The target was a DUF2313 domain-containing protein.

Target sequence: MNDTLRNLGKDELVELLEIYAKNLIALDGTWFQSLEREEGMDTAVRHDIEAWRRFSVSEARRIKKFLGLDERPGIEGLARALALRCQSAANVDEILVEGDELTYRIVDCRVQNARKRKGMGFHPCRSVGVVEYGVFAESIDDRISCECLSCFPDMTDDSCNCAWKFTLKA

Starting binder sequence: GLELQIGRYTVLVNYVPSEYSGSNYLILDVFDAKGYLMARMDIEATDDLAEIRRVAEEVVERVARHRR

In silico complex, binder last:
């Protein structure tokens, strides 16, 4: 049992992590869509916000501990943490560090692609994302703030599914 | 994958197929001299090494402009 995972090679473990990331995103989506179908979009989004508020703290703390980051690791620490999220493993994303700022873009989003293929309206991620990314960044370094650059329903950049800017404040 | 050295930055280039869009990507990860990830950028997959280097150099320039 313990030996099954330990007997896998590095490339096999990376592939399995990508499968786990896809499974987690899929499970989250099935809960969301059940609420959306039964209670409507507004109710589903309200619950999604609170789920991500709590999950993002736990996720950031676990990754921060895994990486051995200092209490205030700065923008570089945030970049490392973002690169290890399930979202990074399940999506095509971009990270750009420019001094005390970090731009994070999801270029190919598994969630929105699945909804598009099913003929569903897009997930209104902006209100969830401001909480998700804001809380994640703050949990990595309490000096970091987050703003949305582009995210459904307020799209300003057609080259990606969503974009976020993080700024390290004094 | 392809590895480029641009100044003090190391750029690793890896191919990533897309499950959904039918597009395939090259992912460029830019690391500083200490090994810290400073950028992850994507382009549509291409065999044009000159274009890959040009994009890598552009990303490195943006990252390096803000380093002190």
């Amino acid at each position: 049992m313990n030996d099954t995972l330990r007997n896998l090679g590095k490339d096999e473990l990376v592939e399995l992590l990508e499968i786990y990331a896809k499974n987690l995103i899929a499970l989250d989506g099935t809960w969301f869509q059940s609420l959306e179908r039964e209670e409507g979009m507004d109710t589903a989004v309200r619950h999604d916000i609170e789920a991500w508020r709590r999950f993002s703290v736990s996720e950031a703390r676990r990754i921060k501990k895994f990486l051995g980051l200092d209490e205030r690791p700065g923008i570089e620490g945030l970049a490392r943490a973002l690169a290890l999220r399930c979202q990074s493993a399940a999506n095509v994303d971009e990270i750009l560090v420019e001094g005390d700022e970090l731009t994070y873009r999801i270029v190919d989003c598994r969630v929105q692609n699945a909804r598009k293929r099913k003929g569903m309206g897009f997930h209104p991620c902006r209100s969830v994302g401001v909480v998700e990314y804001g809380v994640f960044a703050e949990s990595i370094d309490d000096r970091i703030s987050c703003e949305c650059l582009s995210c459904f329903p307020d799209m300003t950049d057609d080259s990606c599914n969503c974009a976020w800017k993080f700024t390290l404040k004094a | 994958g392809l590895e480029l050295q641009i100044g003090r930055y190391t750029v690793l280039v890896n191919y990533v197929p897309s499950e959904y869009s039918g597009s395939n990507y090259l992912i460029l990860d830019v690391f500083d001299a200490k090994g810290y990830l400073m950028a992850r950028m994507d382009i549509e997959a291409t065999d044009d090494l000159a274009e890959i280097r040009r994009v890598a150099e552009e990303v490195v320039e943006r990252v390096a402009r803000h380093r002190r």

All structures and binding outcomes here were predicted from modeled complexes, and none was measured.

The first step changed R to N at position 62 of the binder, and there was reason to expect far weaker binding than with the starting design, which served as the reference. R62 sat in the binder's helix and formed a salt bridge with the target's E98. Asparagine is shorter and uncharged, so it probably could not replace that pairing. The variant could not be placed reliably on the target, which left its contacts unknown, and the edit was dropped.

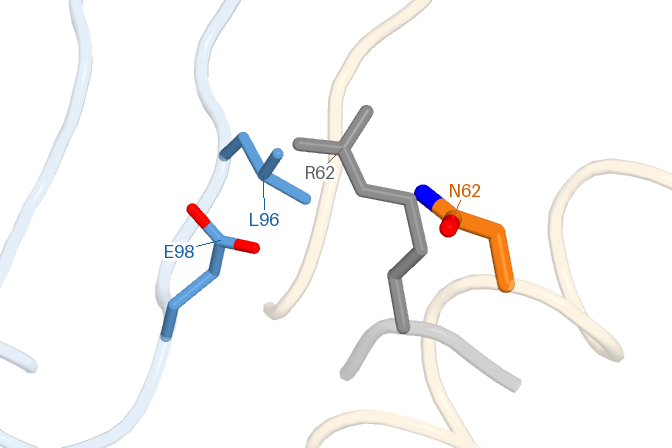
R to N at position 62, with the old side chain in gray, the new one in orange and the target's L96 and E98 in blue. Here and below, any dashes link polar atoms that lie close in one sampled model; the text goes by what most predictions agree on, which may be fewer bonds.

Once E to F at position 19, S to T at position 21 and I to K at position 27 were introduced together, the binder was predicted to be about as tight as the reference. In a binder loop, E19 had formed salt bridges with the target's K22 and R110, whereas F19 only grazed K22. The neighboring Y20 lost its hold on R110, and T21 lost serine's faint contact with the target's D108. On the binder's third strand, K27 gained a hydrogen bond to the target's backbone at D93. Gains and losses may have offset each other, but this step could not separate them. None of the edits was kept.

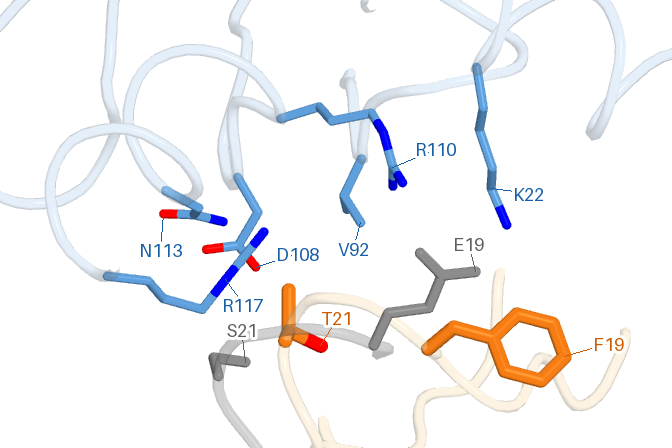
E to F at position 19 and S to T at position 21, shown with target residues including K22, D108 and R110.

The sequence containing R to Q at position 40 was predicted to bind far more loosely. R40, on the binder's fourth strand, had made a salt bridge with the target's D93 and a hydrogen bond to S88, while resting against I95 and pairing with its backbone. Glutamine can form hydrogen bonds but lacks arginine's charge and reach, which this site appeared to need. No dependable bound arrangement emerged for the variant, and R40 stayed.

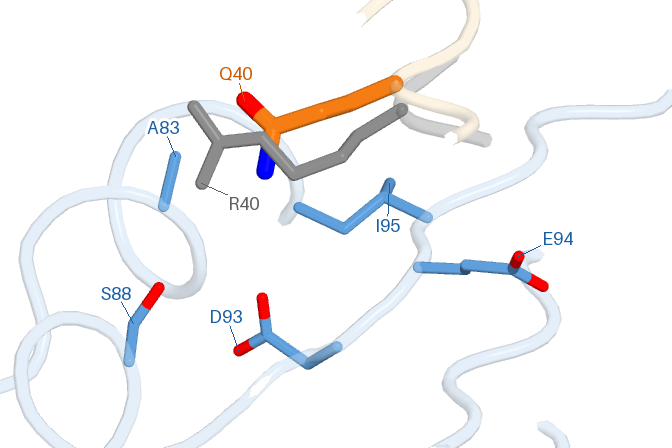
R to Q at position 40, shown with target residues including S88, D93 and I95.

For the variant with Y to W at position 25, modeled engagement with the target remained about steady. Y25, on the binder's third strand, lay against the target's V92. The larger tryptophan ring preserved that contact and also reached the target's V107, without an evident benefit. Either aromatic residue seemed adequate for this nonpolar patch, and the reference kept its tyrosine.

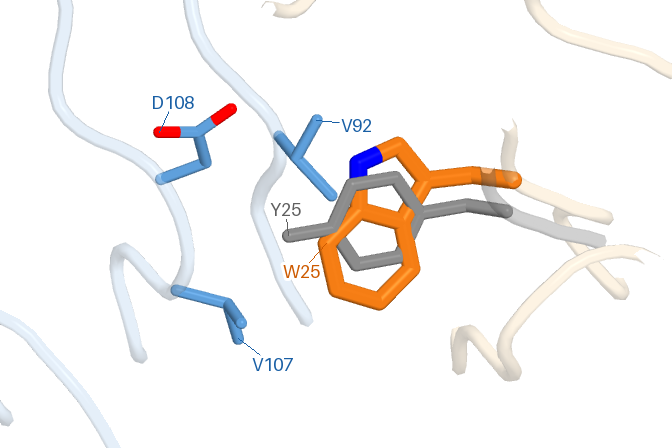
Y to W at position 25, shown with the target's V92, V107 and D108.

With H to L at position 66, the binder's predicted affinity fell. H66, in the helix, had packed against the target's E98 and G99, while leucine retained only the contact with E98. A flat, polar ring may have suited this acidic side chain and the adjoining loop better than a branched hydrocarbon did. The edit was set aside.

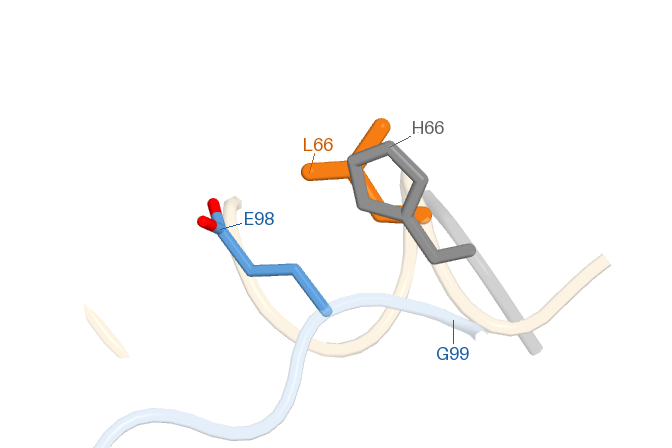
H to L at position 66, shown with the target's E98 and G99.

When Y to R at position 20, R to V at position 40 and R to Y at position 62 were introduced, the prediction was much looser binding. The binder's Y20 had hydrogen-bonded to the target's R110 and lain against R110, N113 and R117, a basic patch where another arginine might be repelled. The other edits removed the charges that had paired with the target's D93 and E98. The variant had no trustworthy placement, and the loss could not be assigned to any single edit. The starting design remained the reference.

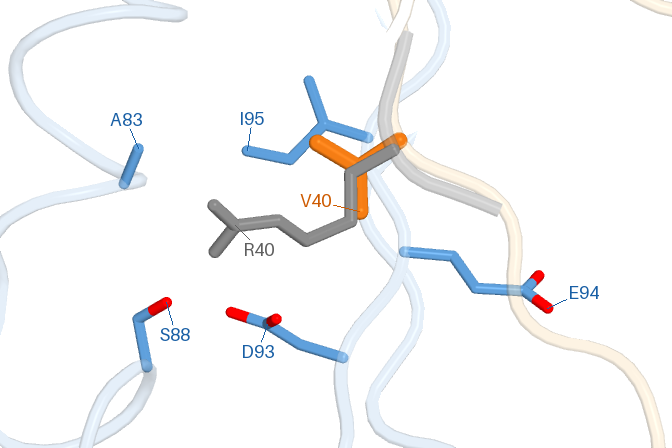
R to V at position 40, with the variant overlaid on the reference's pose, near target residues including S88, D93 and I95.

There was reason to expect that I to R at position 27 made binding stronger. From the binder's third strand, isoleucine had only brushed the target's V92, whereas arginine formed a salt bridge with D93. The gain plausibly came from giving a nearly idle position a charged partner. Lysine here had reached only the backbone of D93, though its accompanying edits prevented a clean comparison. The design with R27 became the reference.

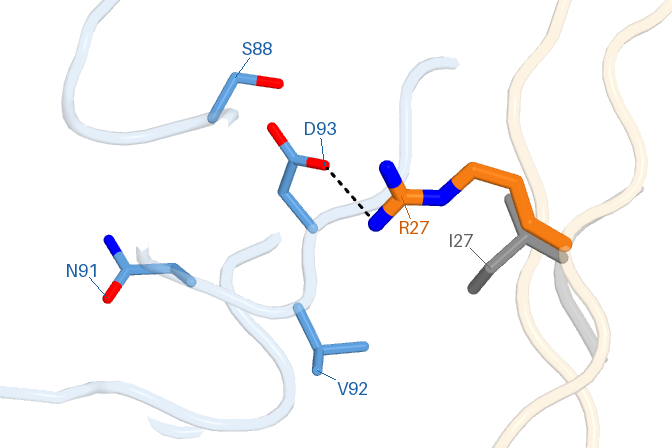
I to R at position 27, shown with the target's S88, N91, V92 and D93.

Once M to R at position 41 was introduced, the binder was computed to be neither clearly tighter nor clearly weaker. M41, on the fourth strand, had rested against the target's E94, and arginine turned that contact into a salt bridge. The binder's R40 also settled against E94, and its D42 gained a hydrogen bond to the target's backbone at D93. These additions brought no clear advantage, perhaps because the cost of drawing charged groups out of water offset their attraction. The reference kept M41.

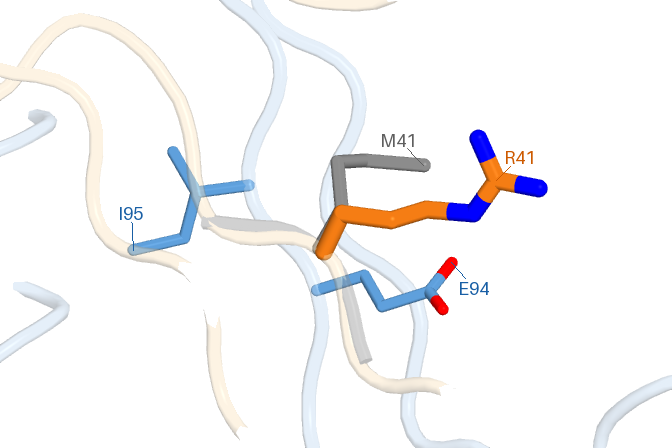
M to R at position 41, shown with the target's E94 and I95.

The sequence containing R to Y at position 62 bound far more loosely in the predictions. Tyrosine lay against the target's L96 and E98 and hydrogen-bonded to E98, but the salt bridge was gone. Elsewhere, the binder's R27, R40 and R68 picked up contacts, while its D42 lost a backbone hydrogen bond to the target's E94. Since both asparagine and tyrosine fared badly at position 62, the likeliest reading was that a positive charge facing E98 mattered more than bulk or hydrogen bonding. R62 was retained.

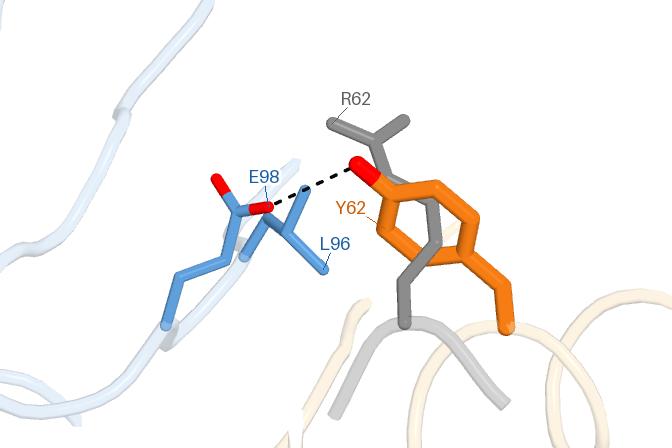
R to Y at position 62, shown with the target's L96 and E98.

For the variant with E to Q at position 19, predicted engagement with the target faded. Glutamine made a hydrogen bond to the target's R110 in place of glutamate's salt bridges with K22 and R110. The side chains are nearly the same size, so the result pointed to the value of negative charge in this binder loop. Phenylalanine had also removed that charge, but its companion edits might have masked the cost. E19 stayed.

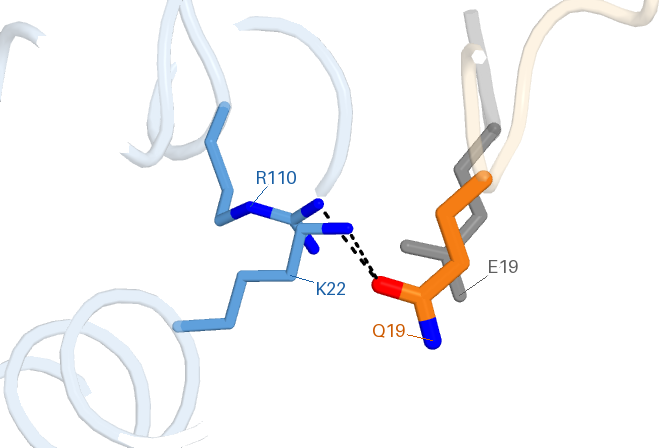
E to Q at position 19, shown with the target's K22 and R110.

With V to A at position 63, computed affinity fell sharply. Both residues made only glancing contact with the target's L96 and V97, so the direct contacts did not explain the result. Farther away, the binder's R40 lost its hydrogen bond to the target's S88 and D42 lost its backbone bond to E94, while R27 gained bonds to the target's backbone. Valine may have helped seat the binder's helix against its own sheet, supporting the interface indirectly. The edit was not carried forward.

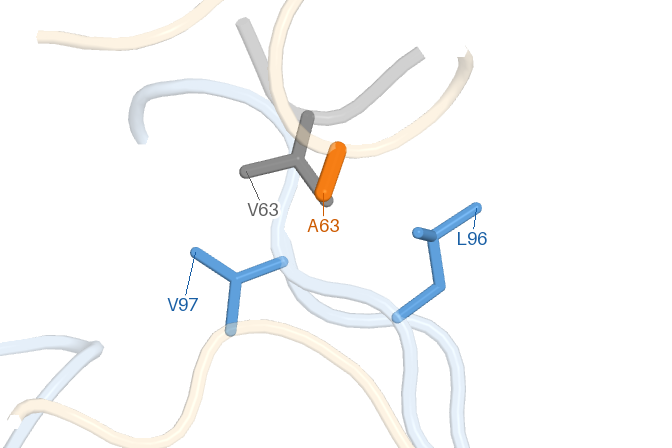
V to A at position 63, shown with the target's L96 and V97.

When H to I at position 66 was introduced, much looser binding was predicted. Isoleucine lay against the target's E98, just as histidine did in the reference, so local contacts gave little explanation. Hydrogen bonds shifted around the binder's R27 and D42, and the latter again lost its backbone bond to the target's E94. Together with the leucine result, this suggested that aliphatic side chains were a poor match here, and isoleucine's branching near the backbone may also have strained the helix. H66 remained.

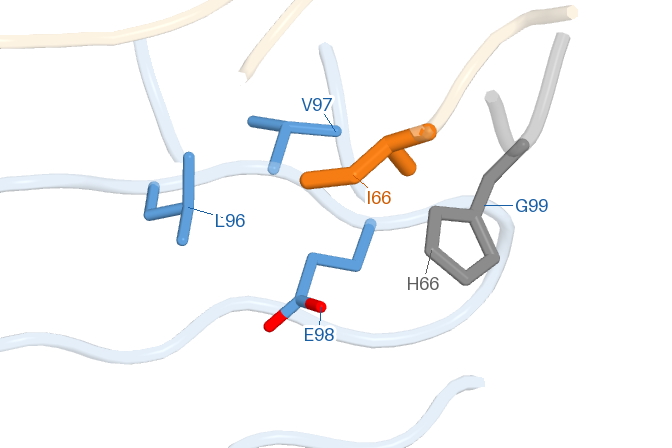
H to I at position 66, shown with the target's L96, V97, E98 and G99.

There was reason to expect stronger binding from D to A at position 42. On the binder's fourth strand, D42 had touched the target's V92 but held a negative charge close to the acidic D93 and E94. Alanine removed that charge and preserved the backbone hydrogen bond to E94, making relief of repulsion the probable cause. The binder's Y25 also came to rest on the target's D108, while R27 lost its salt bridge with D93. Despite that loss, the design with A42 became the reference.

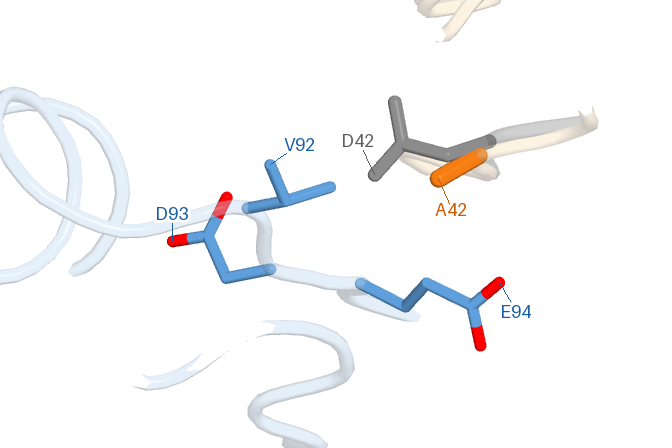
D to A at position 42, shown with the target's V92, D93 and E94.

Once R to E at position 67 was introduced, the binder was expected to hold about as tightly as before. R67, in the binder's tail, had formed a salt bridge with the target's E76, and glutamate found no lasting partner. A pairing so near the end of the chain may have been too mobile and exposed to contribute much. The reference was unchanged.

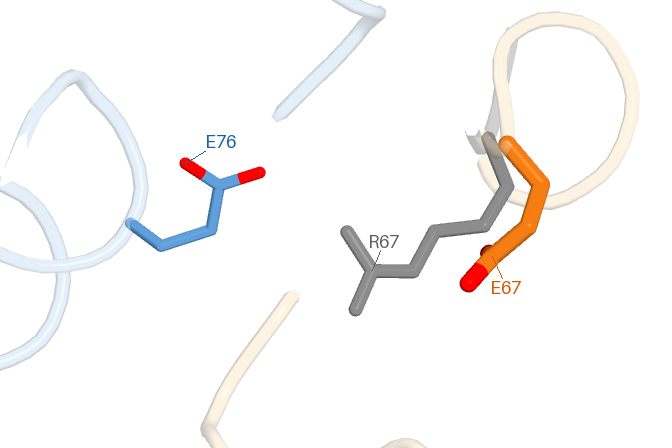
R to E at position 67, shown with the target's E76.

The sequence containing S to F at position 18 was modeled to bind with essentially unchanged tightness. Serine, on the binder's second strand, scarcely met the target's D108 in the reference, whereas phenylalanine spread across N91, V92, D108, C109 and R110. The binder's Y20 added contacts with the target's A114 and R117, and Y25 gained a hydrogen bond to D108. The contacts did not explain why this broader coverage gave no clear gain, and the edit was not adopted at this step.

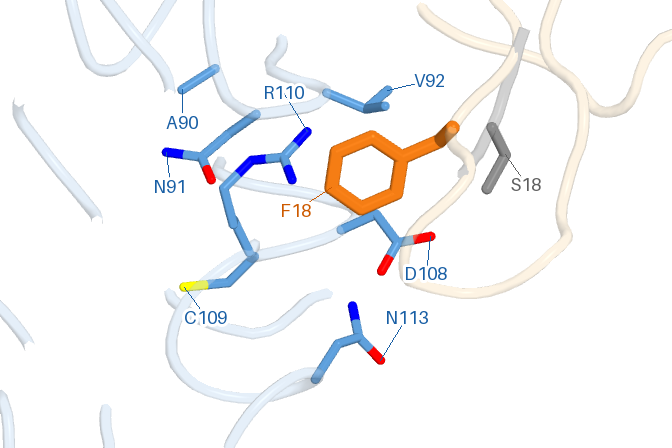
S to F at position 18, shown with target residues including N91, V92, D108, C109 and R110.

For the variant combining S to F at position 18, S to K at position 23 and M to K at position 41, predicted engagement with the target intensified. The binder's F18 covered the same patch as before, and K23, on the third strand, lightly touched the target's D108 where serine had made no lasting contact. K41 both lay against the target's E94 and formed a salt bridge with it, although it also approached the target's positively charged R105. The binder's E19 lost its salt bridge with R110. F18 alone had made little difference, as had arginine at position 41 in an earlier reference, and neither lysine was tested alone. Extra positive charge near acidic target residues may have helped, but the gain could be credited only to the combination, which became the reference.

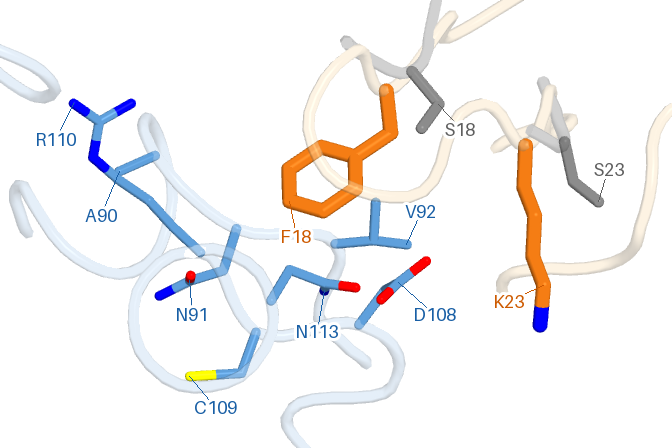
S to F at position 18 and S to K at position 23, shown with target residues including N91, V92, D108 and R110.

With R to E at position 67 applied to this reference, predicted affinity stayed about where it was. Here neither arginine nor glutamate kept a persistent contact with the target, consistent with this tail position contributing little. The edit was not kept.

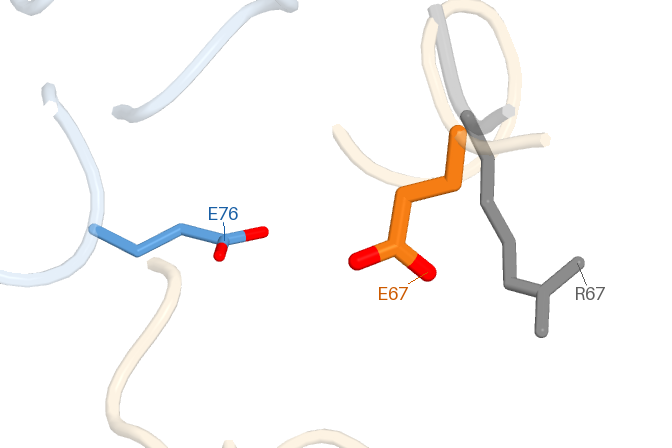
R to E at position 67 in the updated reference, shown with the target's E76.

The best design overall carried S to F at position 18, S to K at position 23, I to R at position 27, M to K at position 41 and D to A at position 42. It was predicted to bind far better than the starting design, and its interface was modeled with confidence.

Final binder sequence: GLELQIGRYTVLVNYVPFEYSGKNYLRLDVFDAKGYLMARKAIEATDDLAEIRRVAEEVVERVARHRR

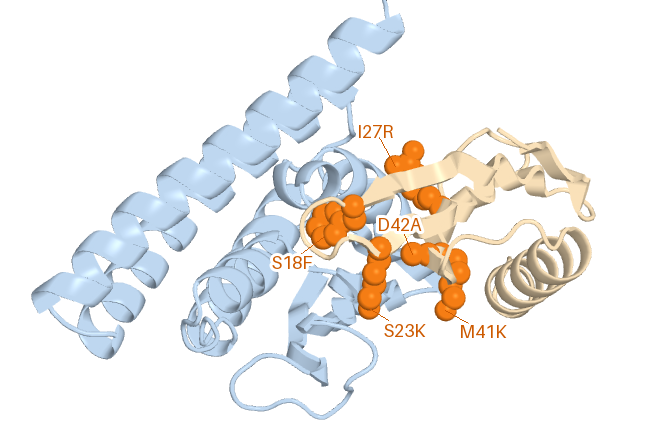
The whole final complex, with the target in pale blue, the binder in pale orange and the side chains that differ from the start as orange spheres.

The predictions favored a binder that paired its fourth strand with the target's strand from V92 to E98 and met that strand's acidic residues with positive charge. Backbone hydrogen bonds from the binder's M38, R40 and A42 set the alignment. Long, basic side chains were strongly preferred at position 40, facing the target's D93, and position 62, facing E98. Alanine was favored over aspartate at position 42, and arginine over isoleucine at position 27, although the R27 salt bridge did not persist. In the binder's helix, the predictions favored keeping histidine at position 66 and valine at position 63, even though the valine hardly touched the target.

Toward the target's R110, the binder's Y20 and Y25 supplied aromatic packing, with tryptophan tolerated at position 25. Glutamate was preferred to glutamine at position 19, though its salt bridges were absent from the final complex. F18, K23 and K41 were favored as a set, and position 67 accepted either charge. The predictions argued against neutral replacements for R40 or R62, an acid at position 42, a smaller side chain at position 63 and aliphatic residues at position 66.